The target is the regulator of nucleoside diphosphate kinase from Cyclobacterium.

Target sequence: MVPVIKTSDVKTILHLVNLLNPTEKTKEVGQLMREIHRARTVPDNEMPGGVIQLNSHFEIRFAESGQVIAMKLVTPKYADISQQKLSLFSPLGVALIGFREGESVEWSLPGGTRSIEILKVNDPESVPVSQ

Starting minibinder: GLSKEEKKKALKKIVYEILDLLEALYPNKNPPYNFKKFDEDAAKKYGMDVNLVEEVGKELQKKWPKFKSKSSPEEYRKLAEKFIEEQAKKYGLN

A model of the two together, with the target as the first chain:
């Protein structure tokens, strides 16, 4: 299963990573770059609905505990856990970008592999553009 | 209502839920976890005193650098189980 990422988000991510100093290039940033490399990049107007992308609101469940959380995926500048705004460069942000509601993702963490169910995704452009 | 054994089971689940949040939500800079909403949700979910959940979370956050540094799931789990037993003893649940 490969993530689906729109062209404008790829460009934004590459720009942000390029601005990082060496101490900011964490293992999570490295994993994000690997995910972008293997991702199916699509033109913005061909992006499927219900895929986690920058500025999506999403709801997930940790499969093992059943814990449900709702967050908005944002760039690091706007990250604020108290307002439910999750950095794209966080472990969770890296694991989720490009995956669709109804899918489950897994990733390895120091505490073991986690299984996360994507319950709901609200697209950042929920209002139709063309009319 | 919960028995001592039920409270200890809830404590274990709460600790692992907080650890999952710390691993998932915080960047490598290790900023403080804001427990307020999550503590209230966990207290309600497991029928536990929210003040107990908050204090457990604060203590776990202090130890988070030790958890983050572990390279194996077994070492991580041993540290988690040790923490759970210490908290159970502190709150009379063992």
């Amino acid at each position: 299963m490969v993530p689906v990422i729109k062209t404008s988000d790829v460009k934004t991510i590459l720009h942000l990573v390029n601005l990082l100093n060496p101490t900011e290039k964490t293992k999570e940033v490295g994993q994000l770059m690997r995910e972008i490399h293997r991702a199916r990049t699509v033109p913005d107007n061909e992006m499927p609905g219900g895929v986690i992308q920058l500025n999506s609101h999403f709801e997930i469940r940790f499969a093992e505990s059943g814990q449900v959380i709702a967050m908005k995926l944002v760039t690091p500048k706007y990250a604020d856990i108290s307002q439910q705004k999750l950095s794209l460069f966080s472990p969770l942000g890296v694991a989720l970008i490009g995956f669709r509601e109804g899918e489950s993702v897994e990733w390895s963490l120091p505490g073991g592999t986690r299984s996360i169910e994507i319950l709901k995704v609200n697209d950042p452009e929920s209002v139709p553009v063309s009319q | 209502g919960l028995s001592k054994e039920e409270k200890k089971k809830a404590l274990k689940k709460i600790v692992y839920e907080i650890l999952d949040l710390l691993e998932a939500l915080y960047p490598n800079k290790n900023p403080p976890y804001n427990f307020k909403k999550f503590d209230e949700d966990a207290a309600k979910k497991y029928g536990m005193d929210v003040n107990l959940v908050e204090e457990v979370g604060k203590e776990l956050q202090k130890k988070w650098p030790k958890f983050k540094s572990k390279s194996s799931p077994e070492e991580y789990r041993k540290l988690a189980e040790k923490f759970i037993e210490e908290q159970a003893k502190k709150y009379g649940l063992n």

The structures and binding changes described here are a model's predictions for each variant, not measurements.

## Variant 1: positions 20 and 34

For D to E at position 20 and N to V at position 34, computed binding is tighter than for the starting binder, our first reference. On the binder's first helix, D20 forms a salt bridge with target R114. The longer E20 instead hydrogen bonds to target S65 and Q67, still resting against F62. Binder loop residue N34 leans on target S82, whereas V34 only grazes I81 and S82. Both edits enter the reference.

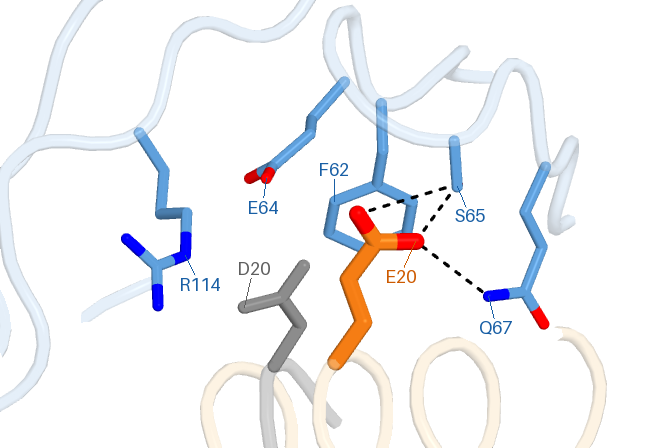
D to E at position 20, with the old side chain gray, the new one orange, and target residues including F62, S65, Q67 and R114 blue. Throughout, dashed lines are the polar contacts of just the one model drawn; some don't hold up in repeat predictions, and the text doesn't count them.

## Variant 2: position 20

With E to H at position 20, the modelled complex seems much more loosely bound than the reference. Histidine lies against target R114 but gives up F62 and the hydrogen bonds to S65 and Q67. Its ring probably cannot stand in for a carboxylate on a flexible arm. E20 stays.

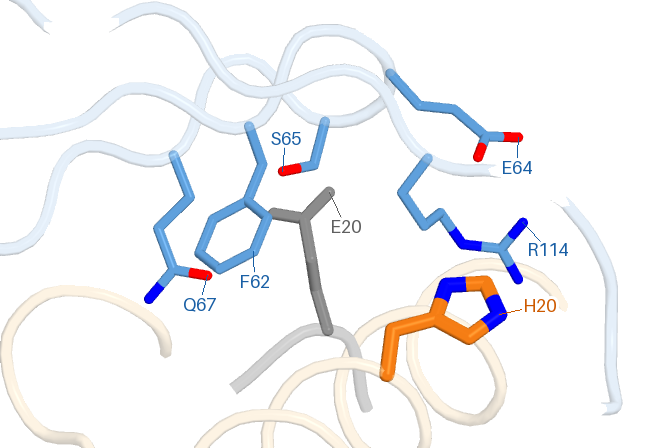
E to H at position 20, beside target F62, S65, Q67 and R114.

## Variant 3: position 20

Given E to D at position 20, the model would expect diminished binding. Aspartate recovers the salt bridge to target R114 but loses F62, S65 and Q67, while binder E23 loses its own bridge to that arginine. This lone reversal suggests that glutamate's extra carbon provides useful reach. The reference keeps E20.

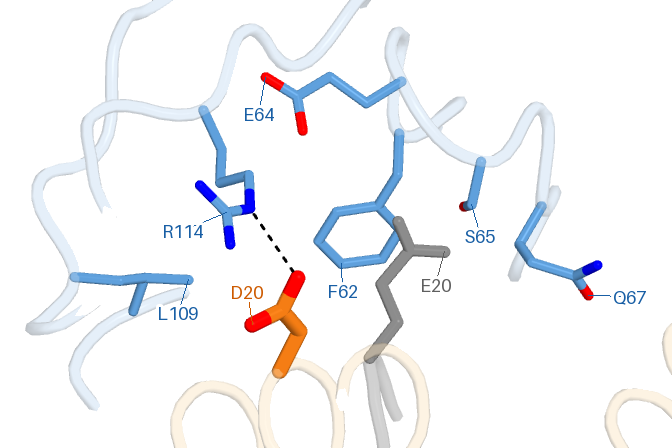
E to D at position 20, near target F62, S65, Q67 and R114.

## Variant 4: positions 27 and 28

Tighter binding is computed for P to V at position 27 with N to G at position 28. In this binder loop, P27 rests on target P91, while V27 meets S90. Binder N28 brushes target E28 and P91, and G28 has no lasting partner. Elsewhere, binder A24 regains a backbone hydrogen bond with target L92. A more flexible loop may seat better, though neither edit can be credited alone. Both are carried forward.

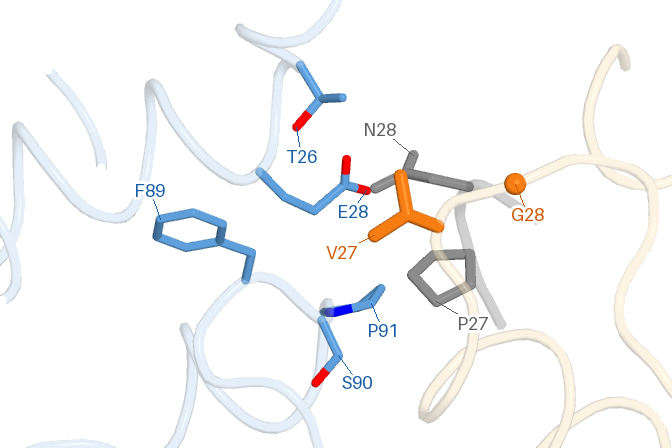
P to V at position 27 and N to G at position 28, with the old binder laid onto the new pose near target E28, S90 and P91.

## Variant 5: position 20

With E to Q at position 20, the predicted complex seems far more loosely bound. Glutamine touches target F62 and R114 but lacks glutamate's hydrogen bonds to S65 and Q67. Binder E17 also loses its backbone hydrogen bond to target Q67. Since glutamine and glutamate are similar in length, charge appears to matter as well as reach. The edit is dropped.

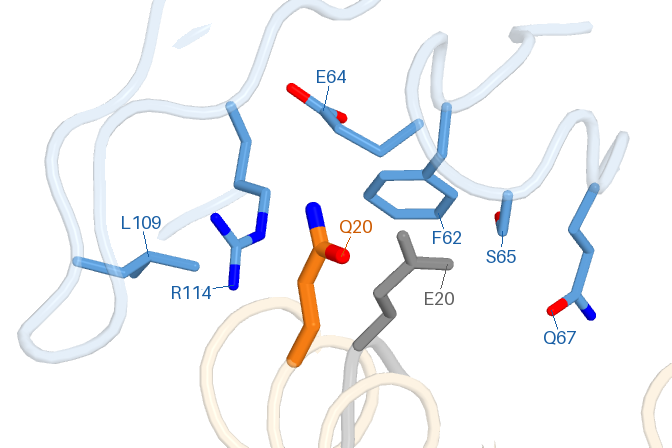
E to Q at position 20, with target F62, S65, Q67 and R114.

## Variant 6: positions 25, 38 and 76

Given L to F at position 25, F to N at position 38 and Y to L at position 76, the model would expect greatly diminished binding. Binder F25 keeps leucine's contacts with target I81 and L92 and adds I69, M71 and L86. However, binder N38 only skims target Q67, where F38 sat snugly, and binder L76 keeps target P110 but loses G111. Those losses may outweigh the added hydrophobic contact, or the new ring may fit poorly. None is kept.

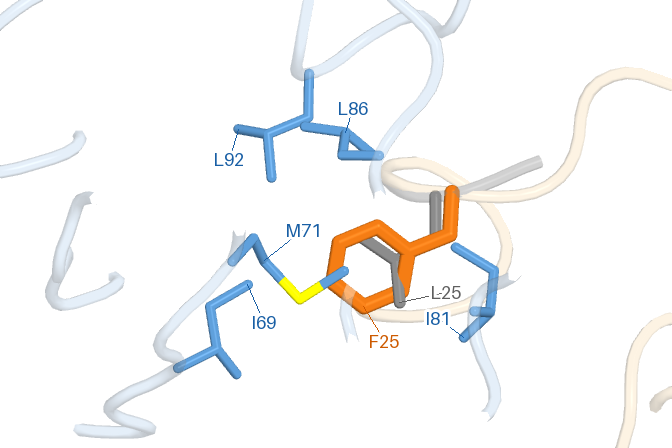
L to F at position 25, among target I69, M71, I81, L86 and L92.

## Variant 7: position 23

For E to D at position 23, the computed result is tighter binding. The shorter side chain keeps target L109, adds P110 and releases its salt bridge to R114. That arginine now pairs with binder E20, which retains its hydrogen bonds, and binder L25 gains target M71. A compact acid seems to fit this target loop better. D23 joins the reference.

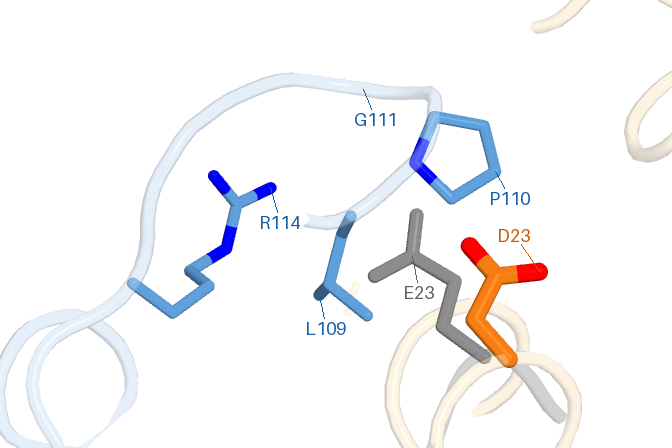
E to D at position 23, beside target L109, P110, G111 and R114.

## Variant 8: position 25

With L to W at position 25, the complex seems much more loosely bound in the prediction. Tryptophan keeps target M71 and I81 and extends to Q84, K85 and L86. Meanwhile, binder E20 loses its bridge to target R114, and binder D23 loses target P110. The bulky ring may disturb the fit along the helix. L25 stays.

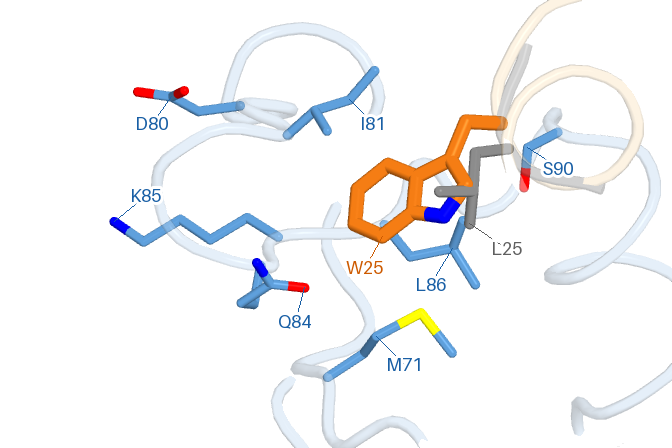
L to W at position 25, among target M71, I81, Q84, K85 and L86.

## Variant 9: positions 20, 67 and 72

Given E to Y at position 20, F to L at position 67 and S to Q at position 72, the model would expect sharply diminished binding. Tyrosine lies against target F62, L109 and R114 without glutamate's hydrogen bonds or salt bridge. The other two edits each remove a faint contact with target P110. Earlier variants make the loss of E20 a likely cause, though it is not isolated here. The reference stands.

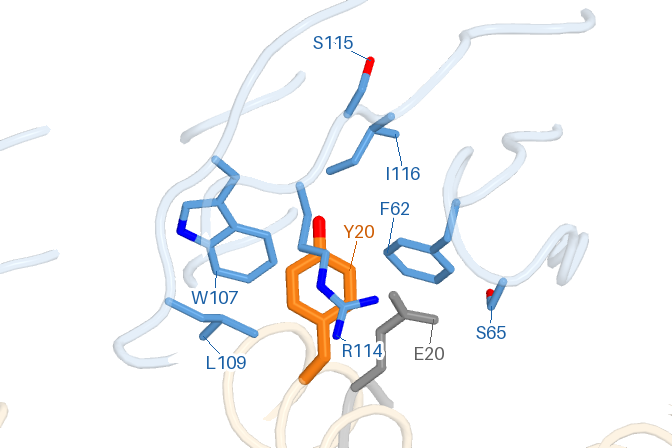
E to Y at position 20, near target F62, W107, L109 and R114.

## Variant 10: positions 30, 61 and 70

Computed binding is tighter for N to P at position 30, Q to M at position 61 and K to I at position 70. Binder positions 30 and 61 have no stable contact with the target before or after, and I70 adds only a glancing touch on target P110. The contacts do not explain the gain. All three edits are carried forward.

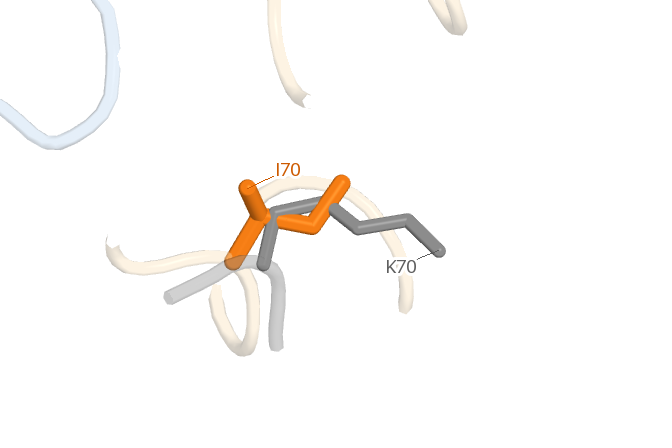
K to I at position 70, with no target residue near enough to draw.

## Variant 11: positions 20, 38 and 76

With E to D at position 20, F to L at position 38 and Y to L at position 76, the modelled complex seems far more loosely bound. The binder shifts, and its D20 keeps the bridge to target R114 but trades F62, S65 and Q67 for L109 and the G111 backbone. Binder L38 meets target Q67 more fully than F38 does, while binder L76 loses target G111. The blame cannot be divided, and all three are dropped.

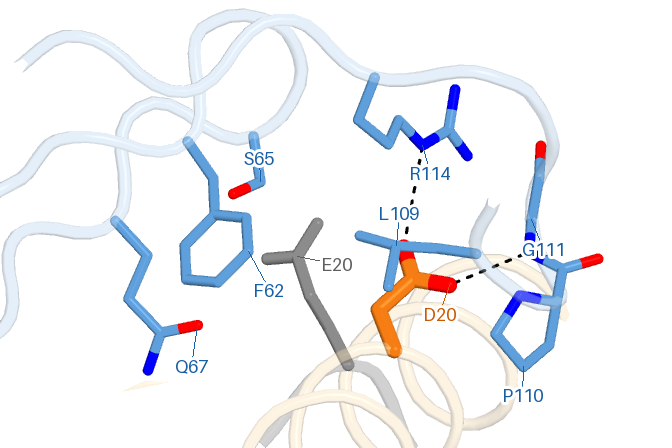
E to D at position 20, with target F62, S65, Q67, L109, G111 and R114.

## Variant 12: positions 25, 27 and 34

Given L to S at position 25, V to G at position 27 and V to N at position 34, the model would expect much weaker binding. Binder S25 keeps target I81 but loses M71, and binder G27 only grazes valine's partners, target E28 and P91. Binder N34 hydrogen bonds to target S82 but leaves I81. The new bond probably cannot repay so much lost nonpolar packing. The reference is unchanged.

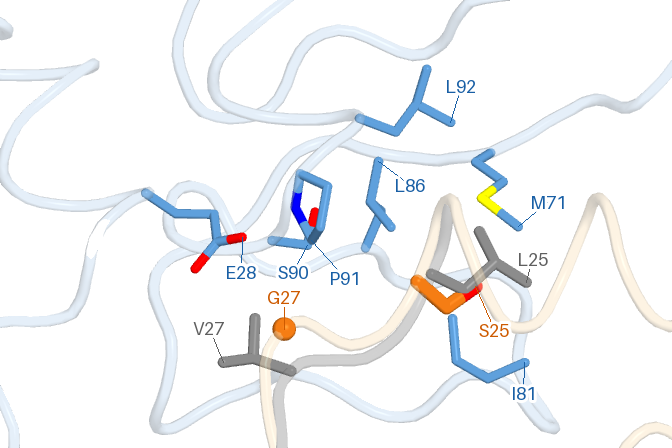
L to S at position 25 and V to G at position 27, near target E28, M71, I81 and P91.

## Variant 13: positions 34 and 68

Far weaker binding is computed for V to G at position 34 with K to E at position 68. Glycine has no side chain to replace valine against target I81 and S82. Reversing the charge of binder K68 removes its salt bridge to target E28, leaving a light touch on P110. Either loss could matter, and neither edit is kept.

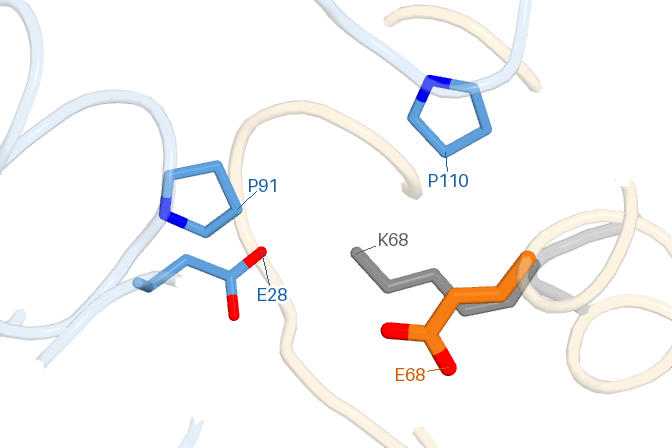
K to E at position 68, with target E28, P91 and P110.

## Variant 14: positions 23 and 24

With D to E at position 23 and A to Q at position 24, the predicted complex seems much more loosely bound. Binder E23 exchanges target P110 for L109 and a bridge to R114. Binder Q24 keeps the backbone bond to target L92, but lies against F62, L92 and L109 instead of W107. Binder E17, E20 and L21 all lose contacts with target Q67, suggesting that the larger side chains nudge the helix. Both edits are dropped.

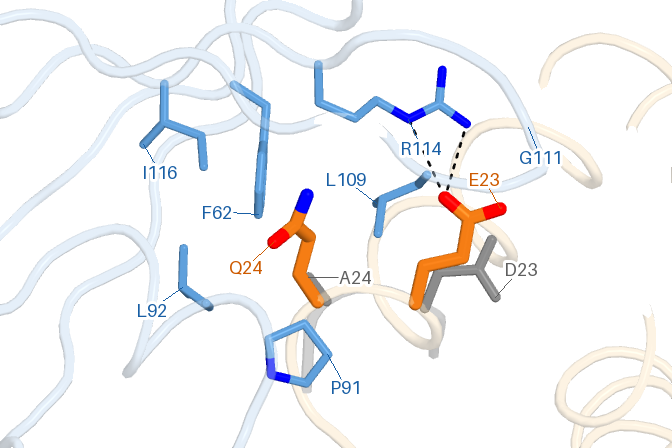
D to E at position 23 and A to Q at position 24, among target F62, L92, L109 and R114.

## Variant 15: positions 23 and 45

Given D to E at position 23 and K to T at position 45, the model would expect greatly diminished binding. Binder E23 again swaps target P110 for L109, and binder T45 loses lysine's faint contact with target S65. This fits a preference for aspartate at position 23, though such small changes hardly explain the size of the drop. The reference stands.

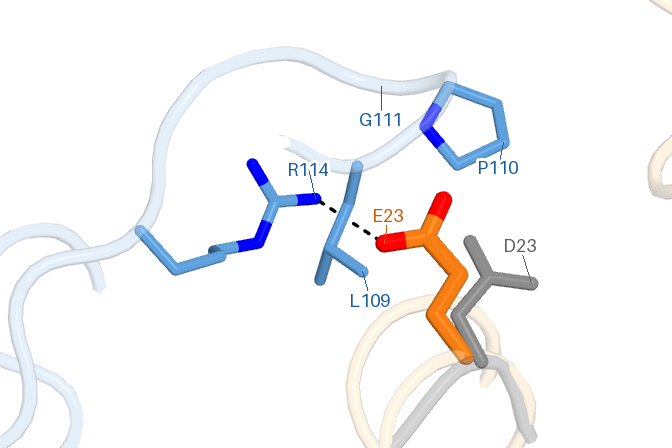
D to E at position 23, beside target L109, P110, G111 and R114.

## Variant 16: positions 20 and 34

For E to Q at position 20 with V to L at position 34, computed binding is much weaker. Glutamine keeps target F62, loses the bonds to S65 and Q67, and replaces the R114 salt bridge with a hydrogen bond. Binder L34, though still hydrophobic, loses target I81 and S82. Glutamine alone is already costly in variant 5, so leucine's share is unclear. Neither edit is kept.

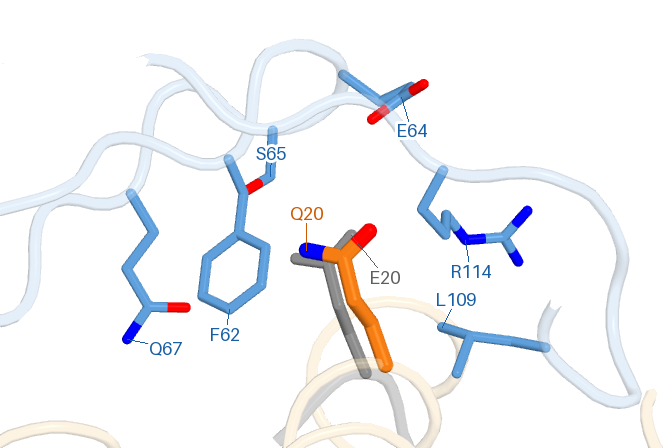
E to Q at position 20, near target F62, S65, Q67 and R114.

## What the target wants

The best design is variant 10, which also carries the edits of variants 1, 4 and 7. It has a confidently modelled interface and is predicted to bind far better than the start.

Final sequence: GLSKEEKKKALKKIVYEILELLDALYVGKPPPYVFKKFDEDAAKKYGMDVNLVEEVGKELMKKWPKFKSISSPEEYRKLAEKFIEEQAKKYGLN

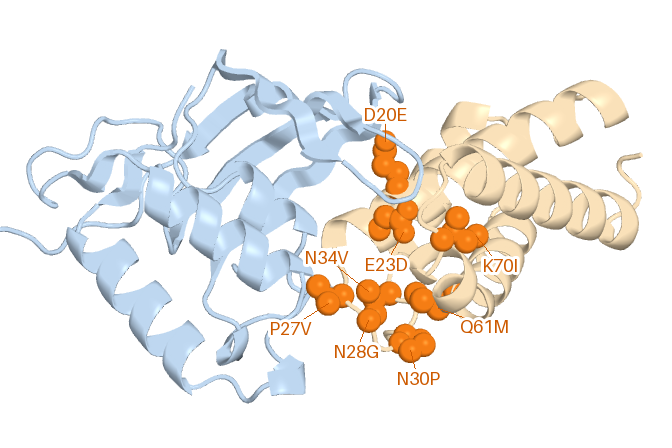
The final complex, with the target pale blue, the binder pale orange and side chains that differ from the start as orange spheres.

The predictions favor an interface built on the binder's first helix. Position 20 needs glutamate, which rests on target F62 while bonding to S65, Q67 and R114. Position 23 prefers the shorter aspartate, against target P110. A small alanine at 24 appears to suit the spot by target W107 and L92, and a medium-sized leucine at 25 suits target M71 and I81. Binder E17 and L21, never varied, hold target Q67.

Around the helix, the favored design sets V27 against target P91, V34 against target I81 and S82, a positive K68 against target E28, and an aromatic Y76 against target P110 and G111. These preferences are less certain, because each position changes only alongside others.

The predictions argue against shortening or neutralizing E20, lengthening D23 and placing tryptophan at 25. More tentatively, they disfavor enlarging A24 or stripping away nonpolar side chains at 25, 27 and 34. Extra contact at one position is no guarantee of tighter predicted binding when its neighbors lose theirs.